The target is purine nucleoside phosphoramidase from Archaea.

Target sequence: MDDASRSSVKEGDECIFCLIVEGKRDAAVVYEDDAMMVFMDKYPISNGHILVIPKRHHTTILDMESRDVGMLFALVHRVAKAVVSALNAQGFSIAQNNGKVAHQVVPHVHVHIVPRFIDEERGRWPSRRTATMDELRSIAERIRQHLLNNTNTMDVELITD

Starting binder sequence: SIFEEFAEALGVDPDLLRPVLKEFIVNRLGIPNYERDDYTDEQKEEIWSYAVEFLRLQGLLDY

Co-folded model of the target and the binder:
Amino acid sequence: MDDASRSSVKEGDECIFCLIVEGKRDAAVVYEDDAMMVFMDKYPISNGHILVIPKRHHTTILDMESRDVGMLFALVHRVAKAVVSALNAQGFSIAQNNGKVAHQVVPHVHVHIVPRFIDEERGRWPSRRTATMDELRSIAERIRQHLLNNTNTMDVELITD
Amino acid sequence: SIFEEFAEALGVDPDLLRPVLKEFIVNRLGIPNYERDDYTDEQKEEIWSYAVEFLRLQGLLDY
Repeated sequence: MDDASRSSVKEGDECIFCLIVEGKRDAAVVYEDDAMMVFMDKYPISNGHILVIPKRHHTTILDMESRDVGMLFALVHRVAKAVVSALNAQGFSIAQNNGKVAHQVVPHVHVHIVPRFIDEERGRWPSRRTATMDELRSIAERIRQHLLNNTNTMDVELITD
Repeated sequence: SIFEEFAEALGVDPDLLRPVLKEFIVNRLGIPNYERDDYTDEQKEEIWSYAVEFLRLQGLLDY
């Protein structure tokens, strides 16, 4: 039996990300619409590490319709701009894993955005990365304000349908 | 060690994480000397992310 049999994750109802979507687990939410949710990673790799997910439970992006994959990554682009602006990051990484062999552990599509800074604190891993919910909500509010103030939102509205 | 450091930060027993992270480090990252103390920051990030997601899957983190 492989690791899939040890997971008590069922389709949608015991998935930890589905629980967050349903409001059954607390999260520092940055953005939410009918299809997508954005919230701070509670155990960040770096300050401002954030997750972008579809609300519907899909194991990999191959289980999603192409239009929804496109909308997911369009949102990733907008959130990355907001994160970089809000935190004065010098760069960022994006990672999205599909399948166990590609290091996907939670079987619900999620895109990591990891801000990067000129590293003068590299000897302080990882105790500096665990954050209180108050700290996460404060960072989330900063990012949310930058997301709302993004002038590219108007340009996107003019281009779509 | 990285196992004790990460377990302390995540509030779990290091004996829970050690076998899981050992398998990840050796088999997925291809690093046979998993007891090293000179992991790069990039390696630490991958190991940390795996540990976090493993614990989330097991329902052992508060999110």

Every structure and binding outcome described here is a computational prediction, not a measurement.

## Candidate 1: Ser49→Phe + Phe54→Tyr

Computed against the starting design, our first reference, Ser49→Phe + Phe54→Tyr is positive for binding. Both changes lie in the binder's third helix. Ser49 only grazes target Ile45, whereas phenylalanine rests against target Ile45 and His112. Position 54 just brushes target Val105 with either ring. Better nonpolar packing at 49 is a plausible explanation, but the changes arrive together, so neither can take the credit alone. Both carry forward into the new reference.

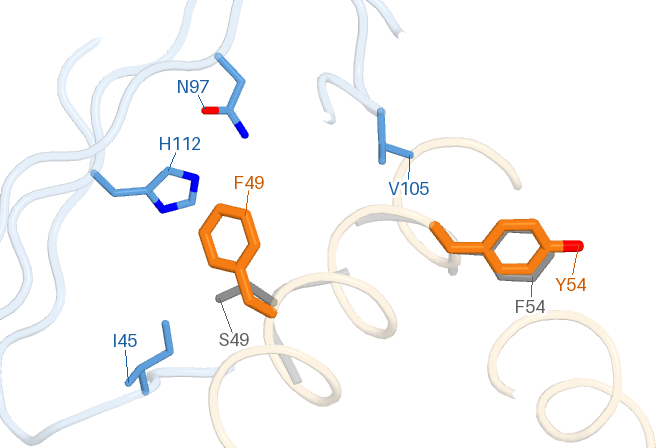
Ser49→Phe + Phe54→Tyr, with old side chains in gray, new ones in orange, and target Ile45, Asn97, Val105 and His112 in blue. These views use one predicted model apiece and draw its polar contacts as dashes; some don't hold up in repeat predictions, and the text doesn't count them.

## Candidate 2: Arg56→Lys

Should the binder carry Arg56→Lys, its predicted affinity for the target falls. Arg56, in the third helix, forms a salt bridge with target Asp41 and lies against target Ile16 and Phe17. Lysine keeps the bridge and the Phe17 contact but loses Ile16. This suggests that arginine's longer reach and broad, flat tip matter alongside its charge. Arg56 stays.

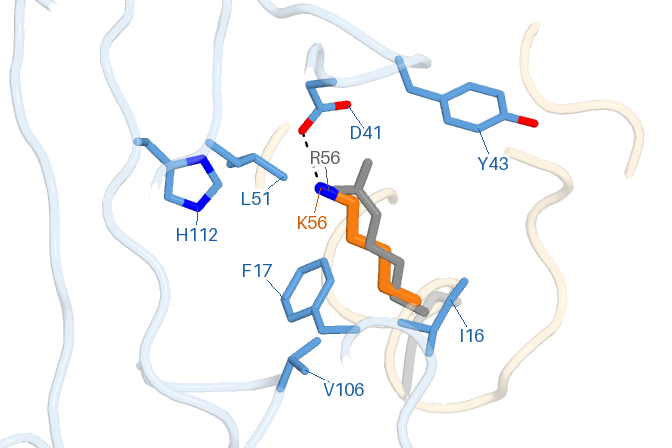
Arg56→Lys beside target Ile16, Phe17 and Asp41.

## Candidate 3: Ala9→Ser

With Ala9→Ser, the binder is predicted to bind the target about as before. Ala9, in the first helix, makes only glancing contact with target Thr130, and serine gains a backbone hydrogen bond to it. A new hydrogen bond often just replaces one to water, which may explain the lack of benefit. The reference keeps alanine.

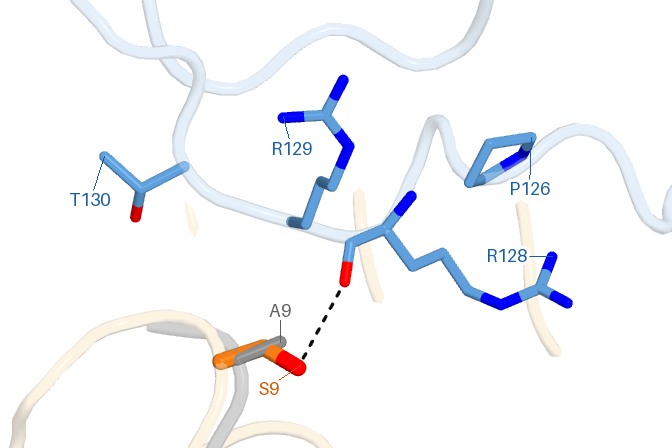
Ala9→Ser near target Pro126, Arg128, Arg129 and Thr130.

## Candidate 4: Arg56→Glu

The modelled interaction between the target and the Arg56→Glu variant suffers greatly. The variant cannot be placed reliably on the target, so its contacts are unknown. The change puts a negative charge where arginine pairs with target Asp41, making repulsion a likely cause. It is discarded.

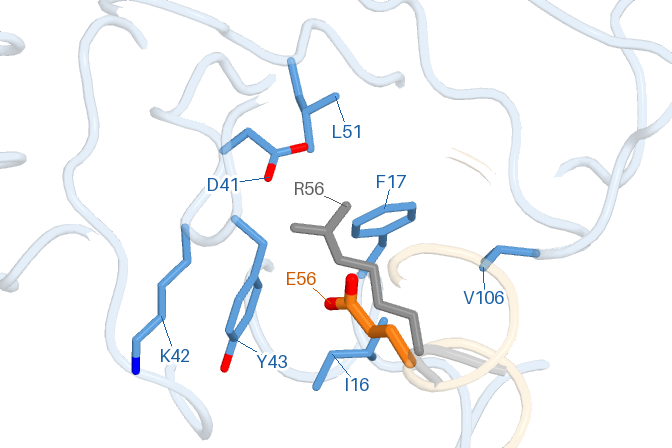
Arg56→Glu laid onto the reference pose, near target Ile16, Phe17 and Asp41.

## Candidate 5: Phe49→Asp + Arg56→Tyr

Relative to the reference, Phe49→Asp + Arg56→Tyr computes as strongly negative for binding. No trustworthy complex emerges, leaving only the old contacts as a guide. Aspartate brings a charge to the site beside target Ile45 and His112, while tyrosine cannot form a salt bridge with target Asp41. Either could be costly, and neither is kept.

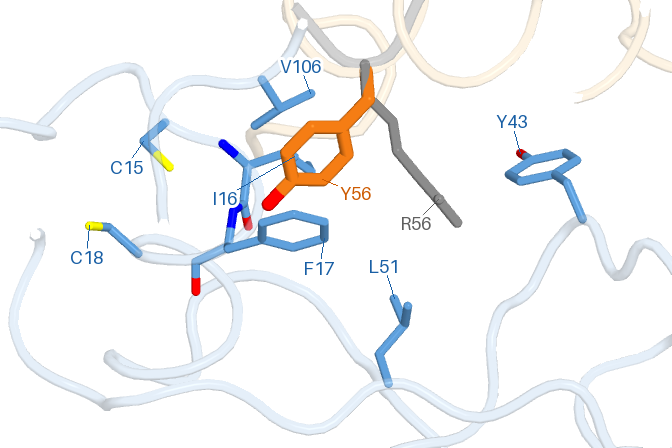
Arg56→Tyr laid onto the reference pose, near target Ile16, Phe17 and Tyr43.

## Candidate 6: Phe49→Trp

If the binder carries Phe49→Trp, its affinity is expected to hold roughly steady. Tryptophan preserves the packing against target Ile45 and His112 and also reaches target Ala95. The site seems to accept either aromatic side chain without rewarding the extra bulk, so Phe49 remains.

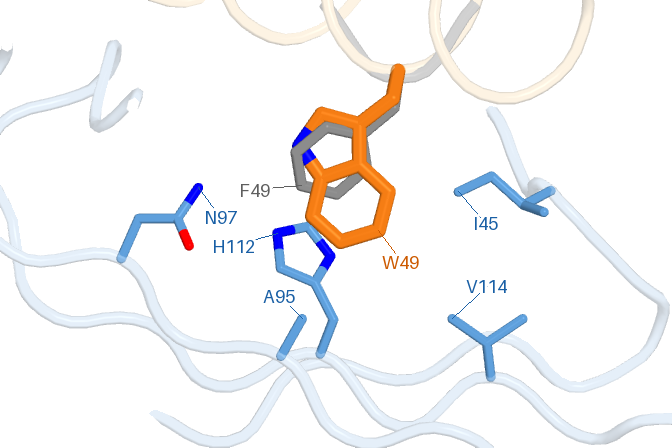
Phe49→Trp among target Ile45, Ala95 and His112.

## Candidate 7: Tyr63→Gln

Given Tyr63→Gln, the binder is predicted to bind the target more readily. Position 63 ends the binder's C-terminal loop, and in the reference its tyrosine leans only on target Lys42. Glutamine settles against target Ile20, Phe39, Asp41 and Lys42, and hydrogen bonds to the target backbone at Met40 and Lys42. Its slender amide can both donate and accept hydrogen bonds, which probably suits this stretch of backbone. This candidate becomes the reference.

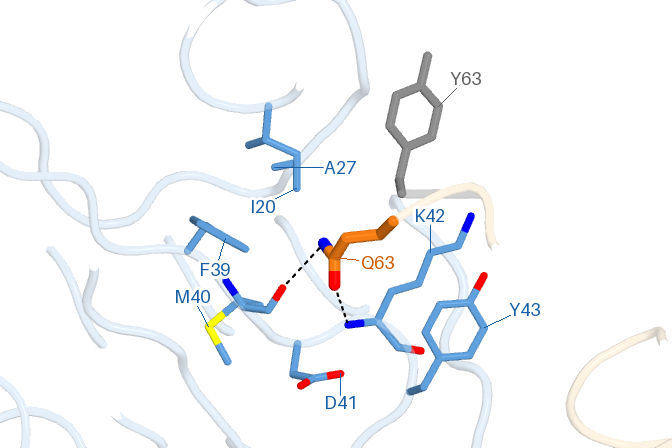
Tyr63→Gln beside target Ile20, Phe39, Met40, Asp41 and Lys42.

## Candidate 8: Glu53→Val

The predicted interaction between the target and the Glu53→Val variant suffers badly. Glu53, in the third helix, touches target Val105 and His110 and hydrogen bonds to that histidine. The variant has no dependable placement. Valine's short, nonpolar side chain cannot supply the bond and is also less suited to a helix, either of which may contribute. Glu53 is retained.

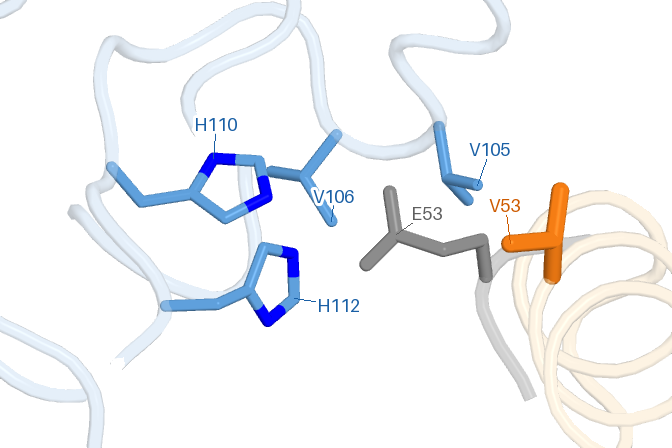
Glu53→Val with target Val105, Val106, His110 and His112.

## Candidate 9: Leu57→Gln

Computed against the reference, Leu57→Gln is essentially flat for binding. Leu57, late in the third helix, sits against target Val105, while glutamine meets target Pro107 instead. Elsewhere, binder Ala9 gains a backbone hydrogen bond to target Thr130. The exchange of contacts appears to be an even one, and leucine stays.

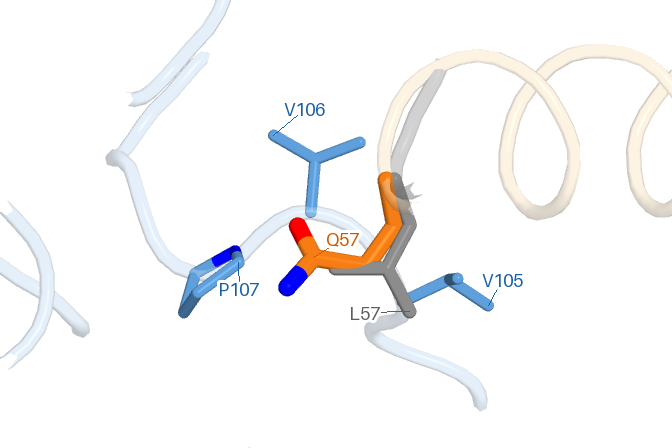
Leu57→Gln near target Val105, Val106 and Pro107.

## Candidate 10: Gln43→Glu

Should the binder carry Gln43→Glu, its predicted affinity rises. Binder position 43, in the third helix, makes no lasting target contact with either side chain. The differences appear elsewhere: binder Trp48 gains packing against target Arg128, and backbone hydrogen bonds form from binder Ala9 to target Thr130 and from binder Gln63 to target Tyr43.

The added charge might steady the helix or act on the target at a distance, but the contacts do not reveal the cause. Glu43 joins the reference.

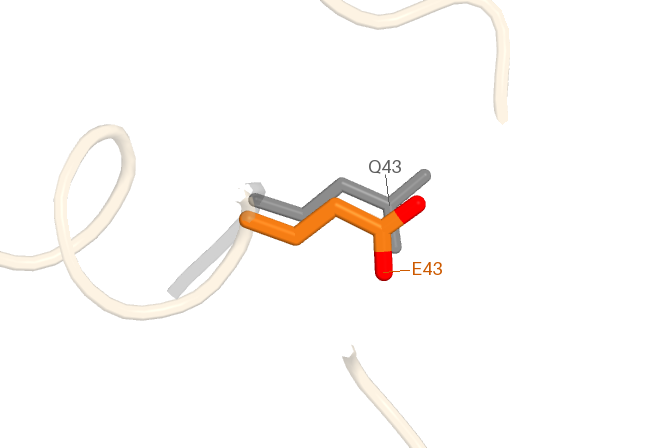
Gln43→Glu, with no target residue close enough to be drawn.

## Candidate 11: Phe49→His + Leu61→Trp

Bearing Phe49→His + Leu61→Trp, the binder is expected to bind the target far less readily. Its position on the target becomes uncertain. Histidine offers a smaller, more polar ring to target Ile45 and His112, and tryptophan may crowd target Tyr43, where Leu61 of the terminal loop rests. The effects cannot be separated, and both changes are dropped.

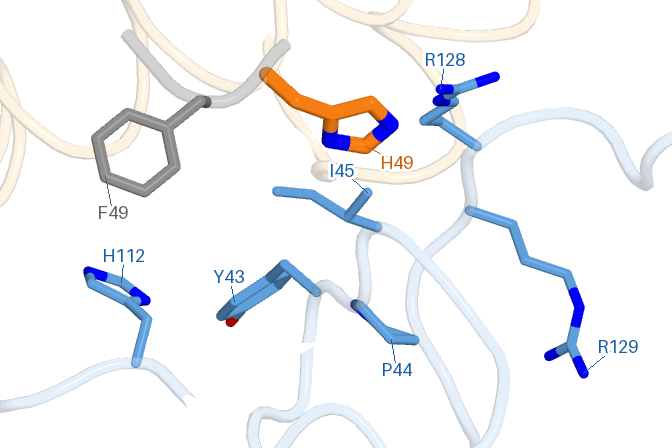
Phe49→His laid onto the reference pose, near target Tyr43, Ile45 and His112.

## Candidate 12: Arg56→Glu + Leu57→Ile

The computed interaction between the target and the Arg56→Glu + Leu57→Ile variant suffers severely. Without a reliable complex, we cannot tell whether isoleucine preserves leucine's current packing against target Val105 and Pro107. The charge reversal facing target Asp41 is very damaging alone in candidate 4, so this pair says little about isoleucine. The reference stands.

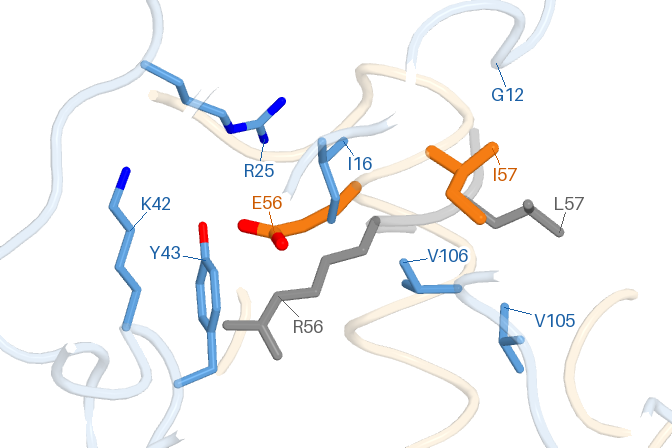
Arg56→Glu + Leu57→Ile with target Ile16, Lys42, Tyr43 and Val105.

## Candidate 13: Ala9→Met + Gln63→Asp

Compared with the reference, Ala9→Met + Gln63→Asp is computed to be sharply negative for binding. Met9 trades the backbone hydrogen bond to target Thr130 for contact with target Pro126. Asp63 gives up glutamine's whole network and touches only target Ile16. The binder shifts, its Asp62 loses a salt bridge to target Lys42, and its Trp48 moves from target Arg128 and Arg129 to Trp125.

A short, acidic residue may fit poorly near target Asp41, though methionine could share the blame. Neither change is kept.

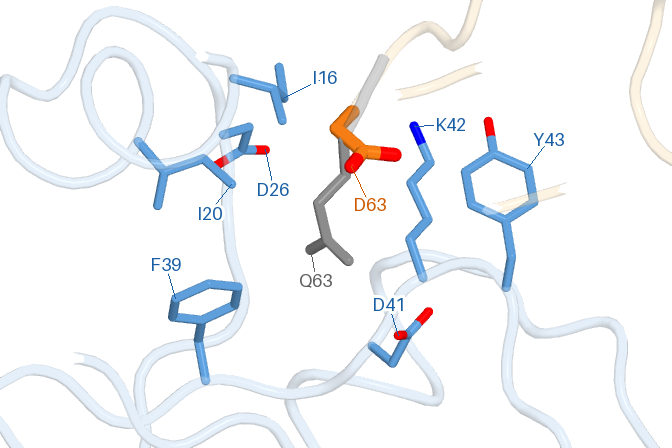
Gln63→Asp near target Ile16, Ile20, Asp41 and Lys42.

## Candidate 14: Tyr54→Phe + Asp62→Leu

If the binder carries Tyr54→Phe + Asp62→Leu, its predicted affinity falls steeply. Position 54 still only skims target Val105. In the terminal loop, Leu62 keeps the backbone hydrogen bond to target Tyr43 but loses aspartate's salt bridge with target Lys42. Binder Gln63 loses its own bond to that tyrosine, and binder Trp48 again swaps the target arginines for Trp125. The missing charge pair is a reasonable suspect, although it is not tested alone. The reference is unchanged.

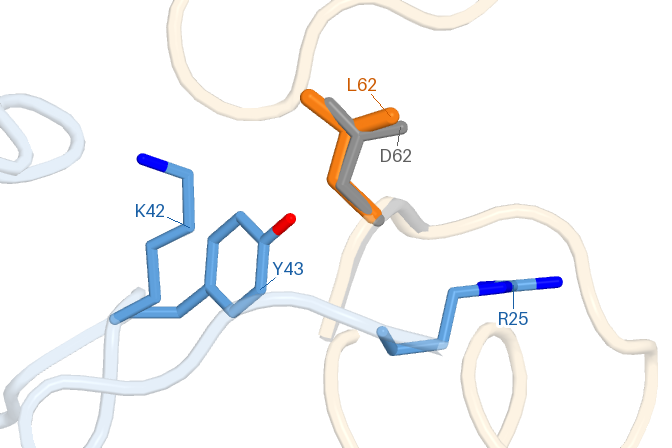
Asp62→Leu beside target Arg25, Lys42 and Tyr43.

## Candidate 15: Gln63→Tyr

With Gln63→Tyr, the modelled binder binds the target much less readily. The restored tyrosine keeps the hydrogen bonds to the backbone of target Met40 and Lys42, and adds packing against target Ile16, Ala27 and Met40. However, it loses the backbone bond to target Tyr43. Binder Ala9 also lets go of target Thr130, and binder Trp48 leaves target Arg128 and Arg129 for Trp125.

The larger ring may fit only at a cost to the rest of the interface, so extra local contact need not mean a better design. Gln63 stays.

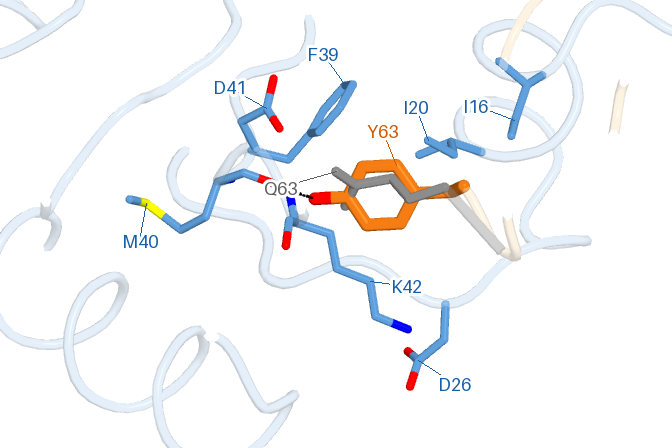
Gln63→Tyr among target Ile16, Ile20, Phe39, Met40 and Lys42.

## Candidate 16: Arg56→Lys + Leu57→Tyr

The predicted interaction between the target and the Arg56→Lys + Leu57→Tyr variant suffers heavily. Lysine holds on to target Asp41 and Ile16 but loses Phe17. Tyrosine retains target Val105 and Pro107 and adds Val106. Meanwhile, binder Trp48 parts from target Arg128 and Arg129, and binder Gln63 loses its bond to target Tyr43. Lysine is already unfavorable alone in candidate 2, and tyrosine's bulk may add to the cost. Both are set aside.

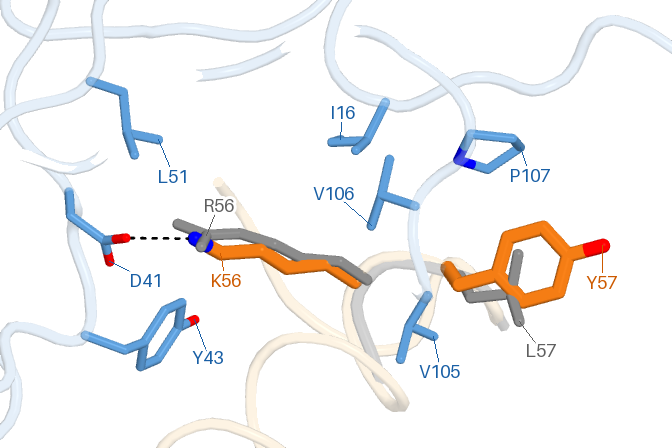
Arg56→Lys + Leu57→Tyr with target Ile16, Asp41, Val105, Val106 and Pro107.

## Candidate 17: Tyr54→Asn + Leu61→Met

Computed against the reference, Tyr54→Asn + Leu61→Met is strongly negative for binding. Position 54 still grazes target Val105, and methionine lies against target Tyr43 as leucine does. The only contact lost is binder Gln63's backbone bond to that tyrosine, so the contacts do not explain so large a drop. Asparagine's weak preference for helices may play a part. Neither change carries forward.

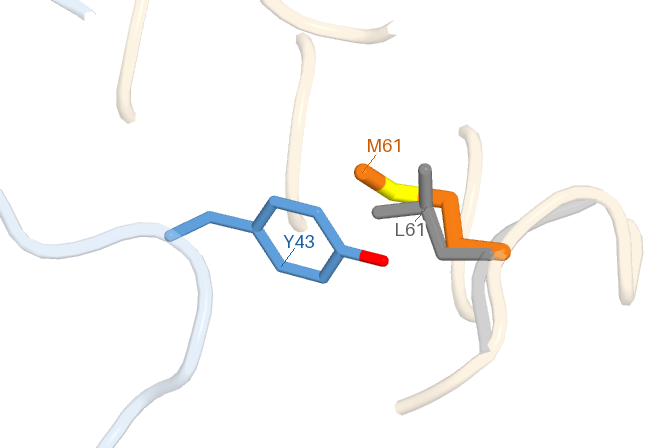
Leu61→Met next to target Tyr43.

## Candidate 18: Ala9→Pro + Glu53→Ala

Should the binder carry Ala9→Pro + Glu53→Ala, its affinity is expected to fall. Proline, which lacks a backbone NH and tends to disturb helices, loses the backbone hydrogen bond to target Thr130. Ala53 still touches target Val105 but loses the hydrogen bond to target His110. Among other shifts, binder Trp48 gains a bond to the backbone of target Pro44 and loses contact with target Arg129. The result fits a role for Glu53's hydrogen bond, though proline could also be responsible. Both changes are dropped.

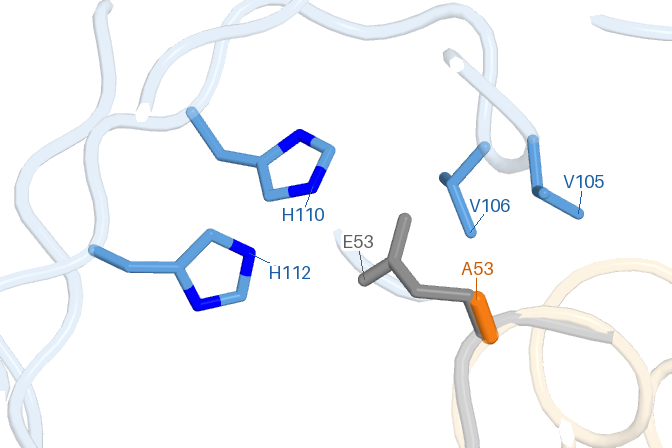
Glu53→Ala near target Val105, His110 and His112.

## The final design and what the target wants

The best design is candidate 10, which carries Gln43→Glu + Ser49→Phe + Phe54→Tyr + Tyr63→Gln. Its predicted binding is far better than that of the starting design, and its interface is modelled with confidence.

Final binder sequence: SIFEEFAEALGVDPDLLRPVLKEFIVNRLGIPNYERDDYTDEEKEEIWFYAVEYLRLQGLLDQ

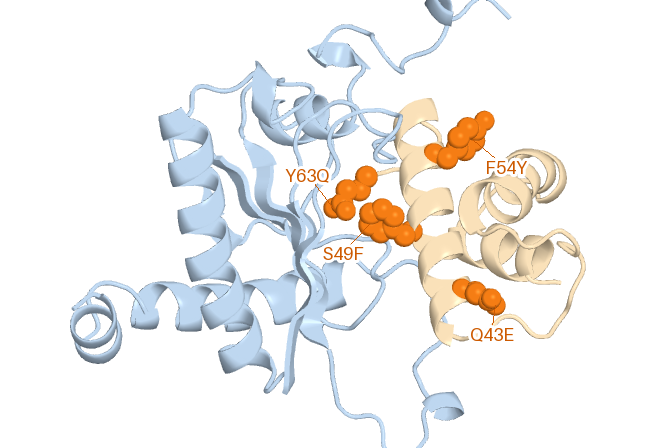
The whole final complex, with the target in pale blue, the binder in pale orange, and side chains that differ from the start as orange spheres.

The predictions favor an interface carried by the binder's third helix and terminal loop. Along the helix, they prefer arginine at 56, pairing with target Asp41 while covering Ile16 and Phe17, and glutamate at 53, hydrogen bonding to target His110. Phenylalanine or tryptophan at 49 suits target Ile45 and His112, while 57 accepts leucine or glutamine. Glutamate is favored at binder position 43 despite making no steady contact.

In the loop, the predictions favor glutamine at 63 against the target backbone. The best design also keeps Asp62 paired with target Lys42 and Leu61 against target Tyr43, though these are changed only alongside other positions. Several untested contacts complete the interface: binder Leu10, Trp48 and Val52 gather around target Tyr43, binder Glu45 pairs with target Arg116, binder Tyr50 meets target Val105, and binder Arg28 bonds to target His103.

The predictions argue against lysine and especially glutamate at binder position 56, valine at 53, and tyrosine at 63. Less certainly, because the evidence comes from paired changes, they discourage aspartate or histidine at 49, loss of the negative charge at 62, and aspartate at 63. Overall, they favor matched charges and hydrogen bonds beside well-fitted nonpolar side chains over added bulk alone.